Fitting a minibinder to an acidic face of 4-vinyl reductase

This site on 4-vinyl reductase (4VR) from Methanocaldococcus poses a mixed chemical problem. Aliphatic and aromatic side chains from its helices and strands lie among aspartates and glutamates, so a binder has to cover greasy surface while accommodating the neighbouring charges. All structures and outcomes here are model predictions, and experiments might show different effects on binding.

The target sequence: MKLILTAETAKQLSKTEESKEIPDDEKLIKKSIELLLKGESKKKVPVEFFKVMVYIAIKKMLEYGNAITFYEIGYEFGKHLDIKDLNDLKEFFEKANLGELEVVSEDPLILKVNNCTLCSNLEFDEPICYLDAGILAGALENILNSVVVVDEFECMATGGDACYFKVEVVKD

The starting 75-residue minibinder: SEEERREAIEYLRNADVEAVVDEAERLGVDPDYARRILEEAKDYFGEDATPEVIANFKQFKNLIERRARRAARRQ

This is the structural model for those sequences.
Amino acid sequence: MKLILTAETAKQLSKTEESKEIPDDEKLIKKSIELLLKGESKKKVPVEFFKVMVYIAIKKMLEYGNAITFYEIGYEFGKHLDIKDLNDLKEFFEKANLGELEVVSEDPLILKVNNCTLCSNLEFDEPICYLDAGILAGALENILNSVVVVDEFECMATGGDACYFKVEVVKD
Amino acid sequence: SEEERREAIEYLRNADVEAVVDEAERLGVDPDYARRILEEAKDYFGEDATPEVIANFKQFKNLIERRARRAARRQ
């Protein structure tokens, strides 16, 4: 399944030039990421506010049974990162203050995020880092030139020492 | 992989879509999402399935398994 925003919005936004206040989704996302990584925003937001909003969003999405939407959001974001290898991905996690990404195993591919900013000090009875998993999936698709599925199987929110993600490559 | 594709096809061929959707709903998964994923996977039967369709189906299975483990812990 493709993200509905990506498929339909891209068609609408790329269509005409005059009603062209409608931006190309791909260009808008890439521009926003560029501005984020350069730190050119003049506004600051306390990380606690962001964590509370993410916590509430995760809690509501779990209640409604569609927390996978956060995976889809992360995937769209990750696909637009200019990332060519795992070292670039580690640097992105550091710059975005998402936590410290490490490779635990290469076959099977298992990644770990230490000190996860979004899920630390939260308590849930299931892994909740759908956003991180999506970001990894989108970025890894570019690195590996293959569609992947990323599944979090241990989470700081459930008492783990870190968040652990299994990566499965889907072969054509 | 081809083995993964064969396993998915066999599962879908034997699945009662509405029974799976009902179980997903019991586990707290949005039934409309579940139905959409399952119908999309069945429509791309065999060699027509794209990696994206397969990935979406696998992620749905991961979600169901996660919710089932949670339910088992709650008893």
């Amino acid at each position: 399944m493709k993200l509905i925003l990506t498929a339909e919005t891209a068609k609408q936004l790329s269509k005409t030039e005059e009603s062209k206040e409608i931006p190309d989704d791909e260009k808008l996302i890439k521009k926003s990421i560029e501005l984020l990584l350069k730190g050119e925003s003049k506004k600051k937001v306390p990380v606690e506010f962001f964590k509370v909003m993410v916590y509430i969003a995760i809690k509501k999405m779990l209640e409604y049974g569609n927390a996978i939407t956060f995976y889809e959001i992360g995937y769209e974001f990750g696909k637009h990162l200019d990332i060519k290898d795992l070292n670039d991905l580690k640097e992105f996690f550091e710059k975005a203050n998402l936590g410290e990404l490490e490779v635990v195993s290469e076959d099977p591919l298992i990644l770990k995020v230490n000190n996860c900013t979004l899920c630390s000090n939260l308590e849930f009875d299931e892994p909740i880092c759908y956003l991180d998993a999506g970001i990894l999936a989108g970025a890894l698709e570019n690195i590996l030139n293959s569609v992947v599925v990323v599944d979090e199987f241990e989470c700081m929110a459930t008492g783990g020492d870190a968040c652990y993600f299994k990566v499965e490559v889907v072969k054509d | 992989s081809e083995e993964e594709r064969r396993e998915a096809i066999e599962y879908l061929r034997n699945a009662d879509v509405e029974a799976v959707v009902d179980e997903a709903e019991r586990l707290g998964v949005d039934p409309d999402y579940a139905r959409r994923i399952l119908e999309e996977a069945k429509d791309y039967f065999g060699e027509d399935a794209t990696p994206e369709v397969i990935a979406n189906f696998k992620q749905f299975k991961n979600l169901i398994e996660r919710r089932a483990r949670r339910a088992a812990r709650r008893q």

The binder works mainly through helix 4. Its Pro51, Glu52 and Ile54 lie against the target's Val147 and Val170, its Gln59 meets target Ile68, Tyr71 and Val149, and a run of arginines faces target Asp125, Glu126 and Asp151. Each mutant is made from, and compared with, the current lead, initially this design. Mutations always refer to the binder.

With S1N/R36E, computed binding goes down sharply. Binder Ser1 only grazes target Lys171, and Arg36 in helix 3 has no stable contact, yet the mutant cannot be placed reliably. Those contacts do not explain so large an effect.

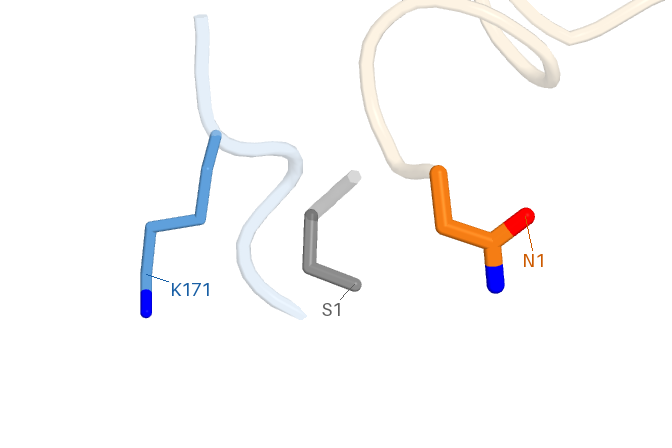
S1N overlaid on the earlier pose near target Lys171, with the old side chain gray, the new one orange and target residues blue. Each close-up shows one of several predicted models, with close polar atoms joined by dashes; the text goes by what most predictions agree on, which may be fewer bonds.

P51F/K58W/Q59V ranks far lower and has no dependable pose. All three positions are in the helix 4 interface: Pro51 rests on target Val147 and Asp172, Lys58 forms a salt bridge with target Glu168, and Gln59 hydrogen bonds to the backbone of target Val150. The replacements add bulk and remove both polar groups, though their effects cannot be separated.

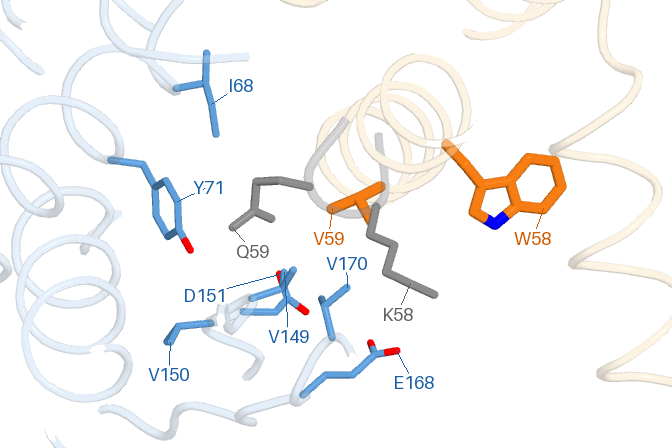
Q59V and K58W overlaid on the earlier pose, with target Ile68, Tyr71, Val149, Val150 and Glu168.

R36V/N56L is predicted to diminish binding greatly. Neither binder Arg36 nor Asn56 holds a steady contact with the target, so no lost interaction accounts for the uncertain placement. Swapping polar residues for greasy ones might disturb the binder itself.

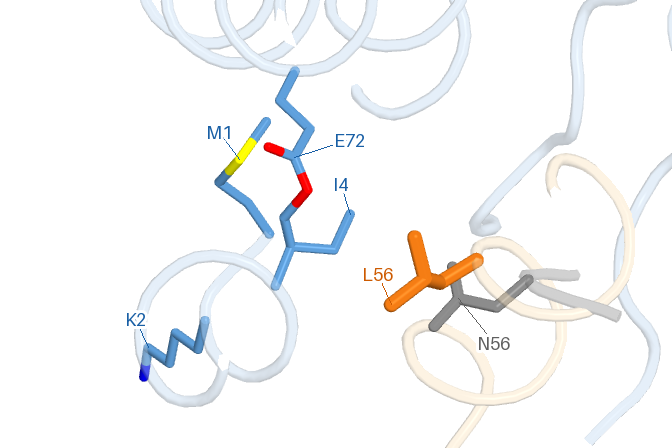
N56L with target Met1, Lys2, Ile4 and Glu72.

E4Q/R67K ranks higher and becomes the current lead. Binder Glu4 in helix 1 sits near target Glu168, like charge against like; glutamine removes that charge without yet forming a stable contact. Lys67 keeps the salt bridge that Arg67 makes with target Glu126, although positions 66 and 67 both stop packing against that residue. Relief of repulsion is a plausible cause, but the two mutations share the credit.

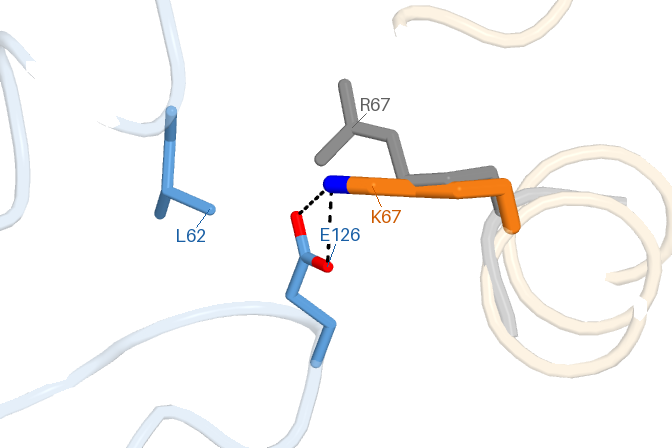
R67K with target Leu62 and Glu126.

Computed binding drops steeply for D30S/N56F. Binder Asp30, in a loop, makes a main-chain hydrogen bond with the backbone of target Gly65, while Asn56 has no lasting partner. No trustworthy pose remains. A hydrophobic residue at 56 has again accompanied a large loss, again with another mutation present.

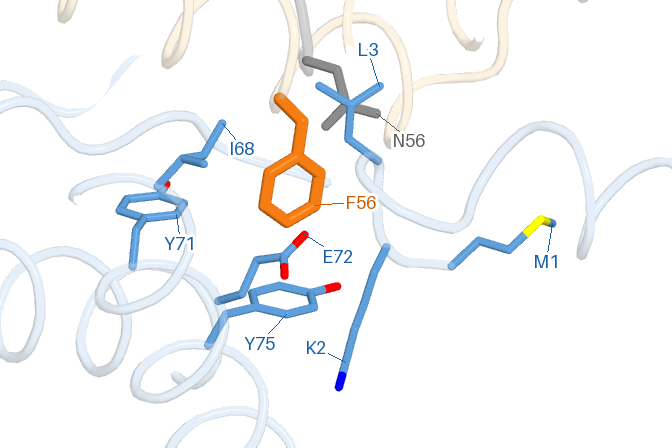
N56F with target Met1, Lys2, Ile68, Tyr71, Glu72 and Tyr75.

K58L/Q59W ranks much lower. In the current lead, binder Lys58 lies across target Val149 and pairs with Glu168, and Gln59 packs against target Tyr71 and Val149. The mutant removes a charge and enlarges the adjacent side chain, but without a credible pose we cannot tell whether either change, or the combination, is responsible.

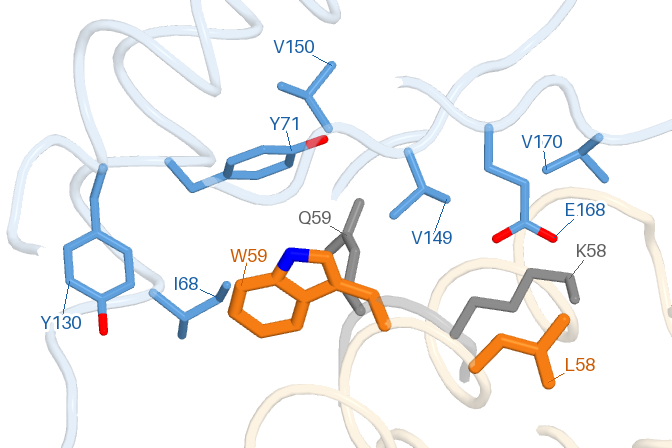
Q59W and K58L overlaid on the earlier pose, with target Ile68, Tyr71, Tyr130, Val149 and Glu168.

For D30S/I37M, computed binding goes down a long way. Binder Ser30 retains the backbone hydrogen bond to target Gly65, and position 37 stays out of steady contact, so the contacts offer no explanation. Both D30S mutants fare badly, which hints that the aspartate helps shape the binder's loop.

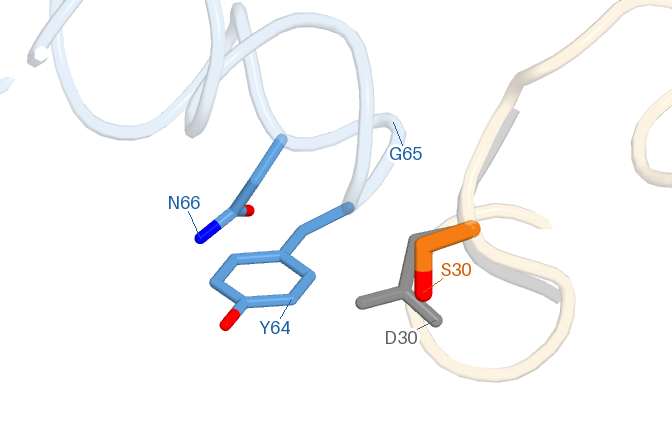
D30S with target Tyr64, Gly65 and Asn66.

K58L/L63F is predicted to diminish binding severely, and its placement is unresolved. Leucine at 58 cannot form the salt bridge to target Glu168, and phenylalanine puts a larger ring where binder Leu63 just brushes target Tyr130. Crowding is conceivable, but neither mutation is tested alone.

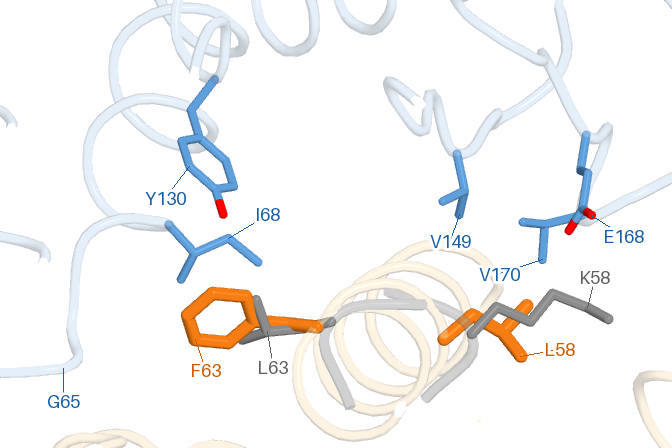
K58L and L63F with target Gly65, Ile68, Tyr130, Val149 and Glu168.

E40K/N62K/R73N ranks well below the current lead, with no reliable pose. Binder Glu40 has no steady target contact, Asn62 packs against target Asp151, and Arg73 hydrogen bonds to the backbone of target Asp125. A lysine beside Asp151 looks attractive on paper, but any benefit is invisible in this combination, which also shortens the side chain at 73.

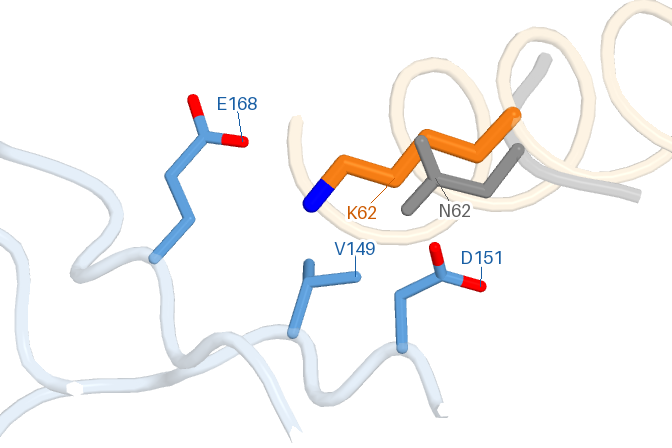
N62K overlaid on the earlier pose, with target Val149, Asp151 and Glu168.

R5E/Y33F brings computed binding down heavily. Binder Arg5 has no stable partner at this stage, and Tyr33 packs on target Ile68, a contact phenylalanine could in principle keep. The pose becomes uncertain, leaving open whether the lost hydroxyl or the charge reversal facing an acidic target matters more.

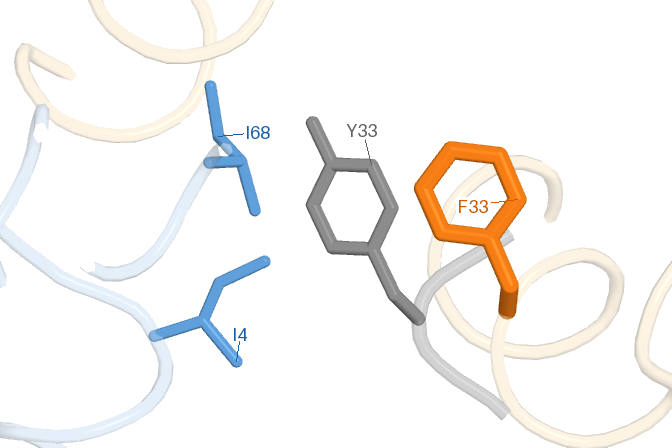
Y33F overlaid on the earlier pose, with target Ile4 and Ile68.

A8L/I64L/R70Y also ranks far lower and yields no convincing pose. Binder Ala8 and Ile64 make no steady target contact, so changes there would presumably act through the binder's own packing. Arg70 forms salt bridges with target Asp125 and Glu126, which tyrosine cannot do. This mutant alone cannot apportion the loss.

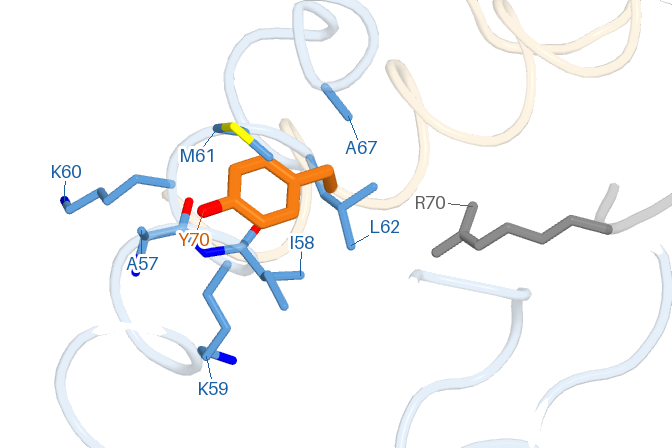
R70Y overlaid on the earlier pose, with target residues including Ala57, Met61, Leu62 and Ala67.

E2D/Q59W is predicted to boost binding and takes over as the current lead. Position 2 has no steady contact before or after. Where binder Gln59 packs only on target Tyr71 and Val149, Trp59 also reaches Ala67, Ile68 and Tyr130 and hydrogen bonds to the backbone of Val150. An indole suits such a spot, offering a broad hydrophobic face and an NH donor. Elsewhere, binder Arg5 gains a salt bridge to target Asp172 and Asn62 a hydrogen bond to Asp151, while Arg66 loses its contacts with target Pro127, Tyr130 and Glu152. Tryptophan is the likely contributor, though not isolated, and the K58L/Q59W result evidently does not mean it cannot fit.

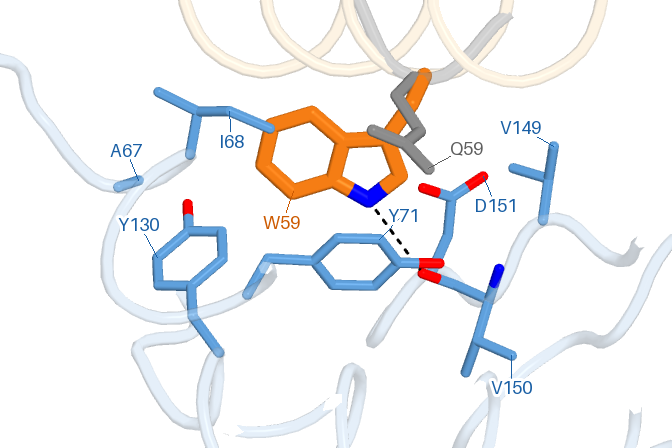
Q59W with target Ala67, Ile68, Tyr71, Tyr130, Val149 and Val150.

With A8L/F45E/R70Y, computed binding goes up, and all three mutations are carried forward. Binder positions 8 and 45 remain without steady target contacts. Tyr70 trades the arginine's salt bridges for packing against target Glu126, Pro127 and Thr158 and a hydrogen bond to the backbone of Phe153; a ring with a polar tip can exploit both proline and main chain. Binder Arg66 recovers its contacts with target Pro127 and Tyr130, while the new Arg5 salt bridge and Asn62 hydrogen bond disappear. Since A8L and R70Y also occur in A8L/I64L/R70Y, that earlier loss may reflect I64L, the absence of F45E or the older background.

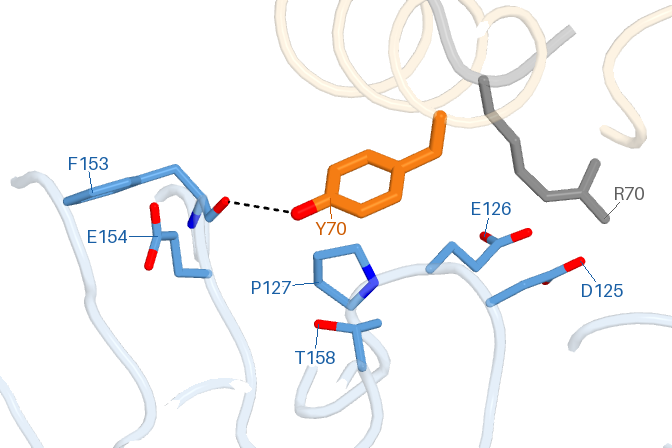
R70Y with target Asp125, Glu126, Pro127, Phe153 and Thr158.

R5E/Y44H ranks far lower. Binder Arg5 only skims target Asp172 in the current lead, but the mutant adopts a different pose, with Glu5 near another acid, target Asp161. Position 44 has no stable contact as either residue. Added negative charge may disfavor the original placement, though Y44H could also contribute.

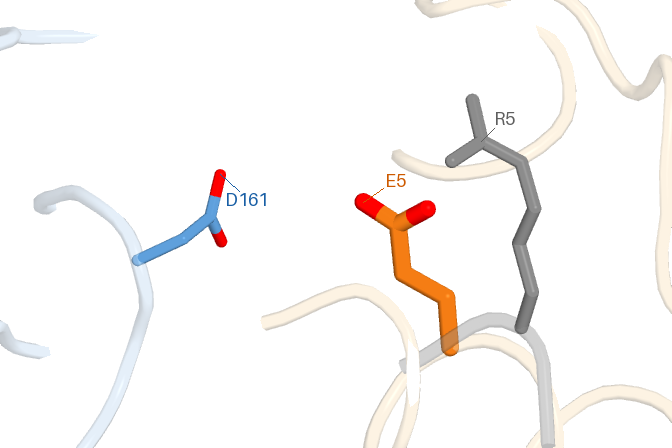
R5E near target Asp161, with the old binder overlaid on the new pose.

Q4E/K58L leaves computed binding about unchanged, so the current lead stays. By now binder Gln4 hydrogen bonds to target Glu168 and the backbone of Val169 and packs on Val170; glutamate loses all of this. Leu58 still packs on target Val149 and Glu168, without the salt bridge, and Trp59 loses its backbone hydrogen bond. The contacts do not explain why this costs so little, but leucine at 58 can clearly be tolerated in this background.

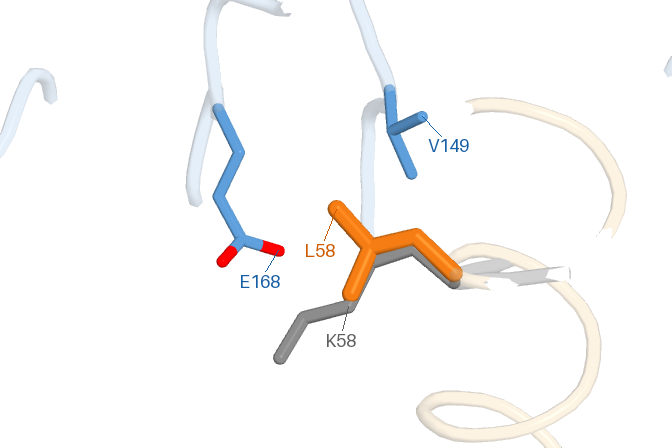
K58L with target Val149 and Glu168.

R5E/K58L is predicted to diminish binding. Leu58 again keeps the packing without the salt bridge, Glu5 has no steady partner, and the pose shifts. Binder Arg26 now pairs with target Glu126, and Leu27 makes backbone hydrogen bonds with target Ala67 and Ile68, while binder Asp30, Tyr33 and Glu52 lose their holds on target Gly65, Ile68 and Val147. With K58L tolerated in the previous mutant, suspicion falls on R5E, which ranks lower in every pairing tried.

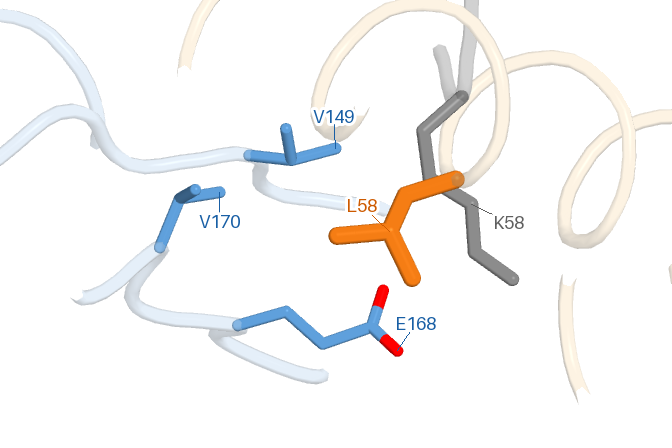
K58L with target Val149, Glu168 and Val170.

For P51S/N62T, computed binding falls markedly. Binder Pro51 packs on target Val147 and Asp172, and Asn62 on target Asp151; neither serine nor threonine keeps these contacts. The pose shifts, and binder Glu52, Trp59 and Arg66 lose, respectively, packing on target Val147, the hydrogen bond to Val150 and packing on Pro127. The two original residues may help hold helix 4 in register.

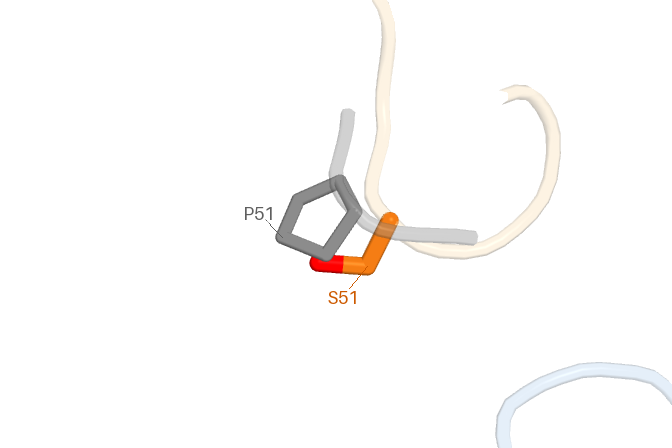
P51S with the old binder overlaid on the new pose, and no target residue near enough to be drawn.

The best design overall is therefore the lead established by A8L/F45E/R70Y. It carries E2D/E4Q/A8L/F45E/Q59W/R67K/R70Y, ranks far higher than the start, and has a confidently predicted interface.

Its sequence: SDEQRRELIEYLRNADVEAVVDEAERLGVDPDYARRILEEAKDYEGEDATPEVIANFKWFKNLIERKARYAARRQ

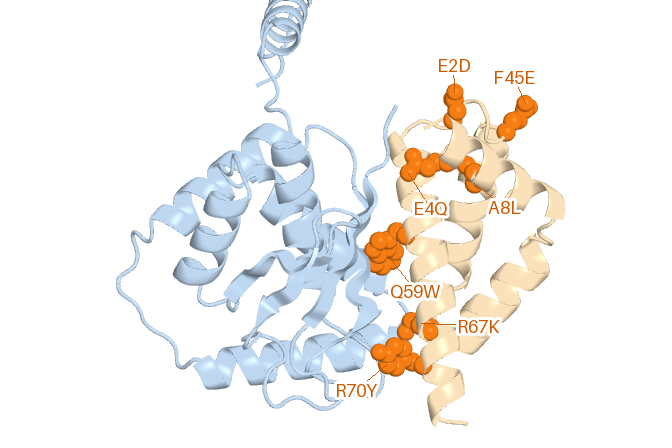
The whole final complex, with the target pale blue, the binder pale orange and side chains that differ from the start as orange spheres.

What the predictions favor on this target is a helix bearing aromatics that can both pack and hydrogen bond to exposed backbone: tryptophan at binder position 59, among target Ala67, Ile68, Tyr71, Tyr130 and Val149, and tyrosine at 70, against target Pro127 and Phe153. Around them, basic residues at binder positions 66, 67 and 74 meet target Asp151, Glu126 and Asp125. Position 58 needs a side chain that covers target Val149, with its charge apparently optional, and neutral glutamine at 4 suits target Glu168, although glutamate there is tolerated alongside Leu58.

The predictions also favor retaining the binder's Pro51, Asn62, Asp30 and Tyr33. They argue against glutamate at 5 and, more tentatively, serine at 30, hydrophobic residues at 56 and replacements of Arg36. Every mutation here comes with others, so these preferences are inferences, and even an aromatic that fits well in the final model can rank far lower in different company.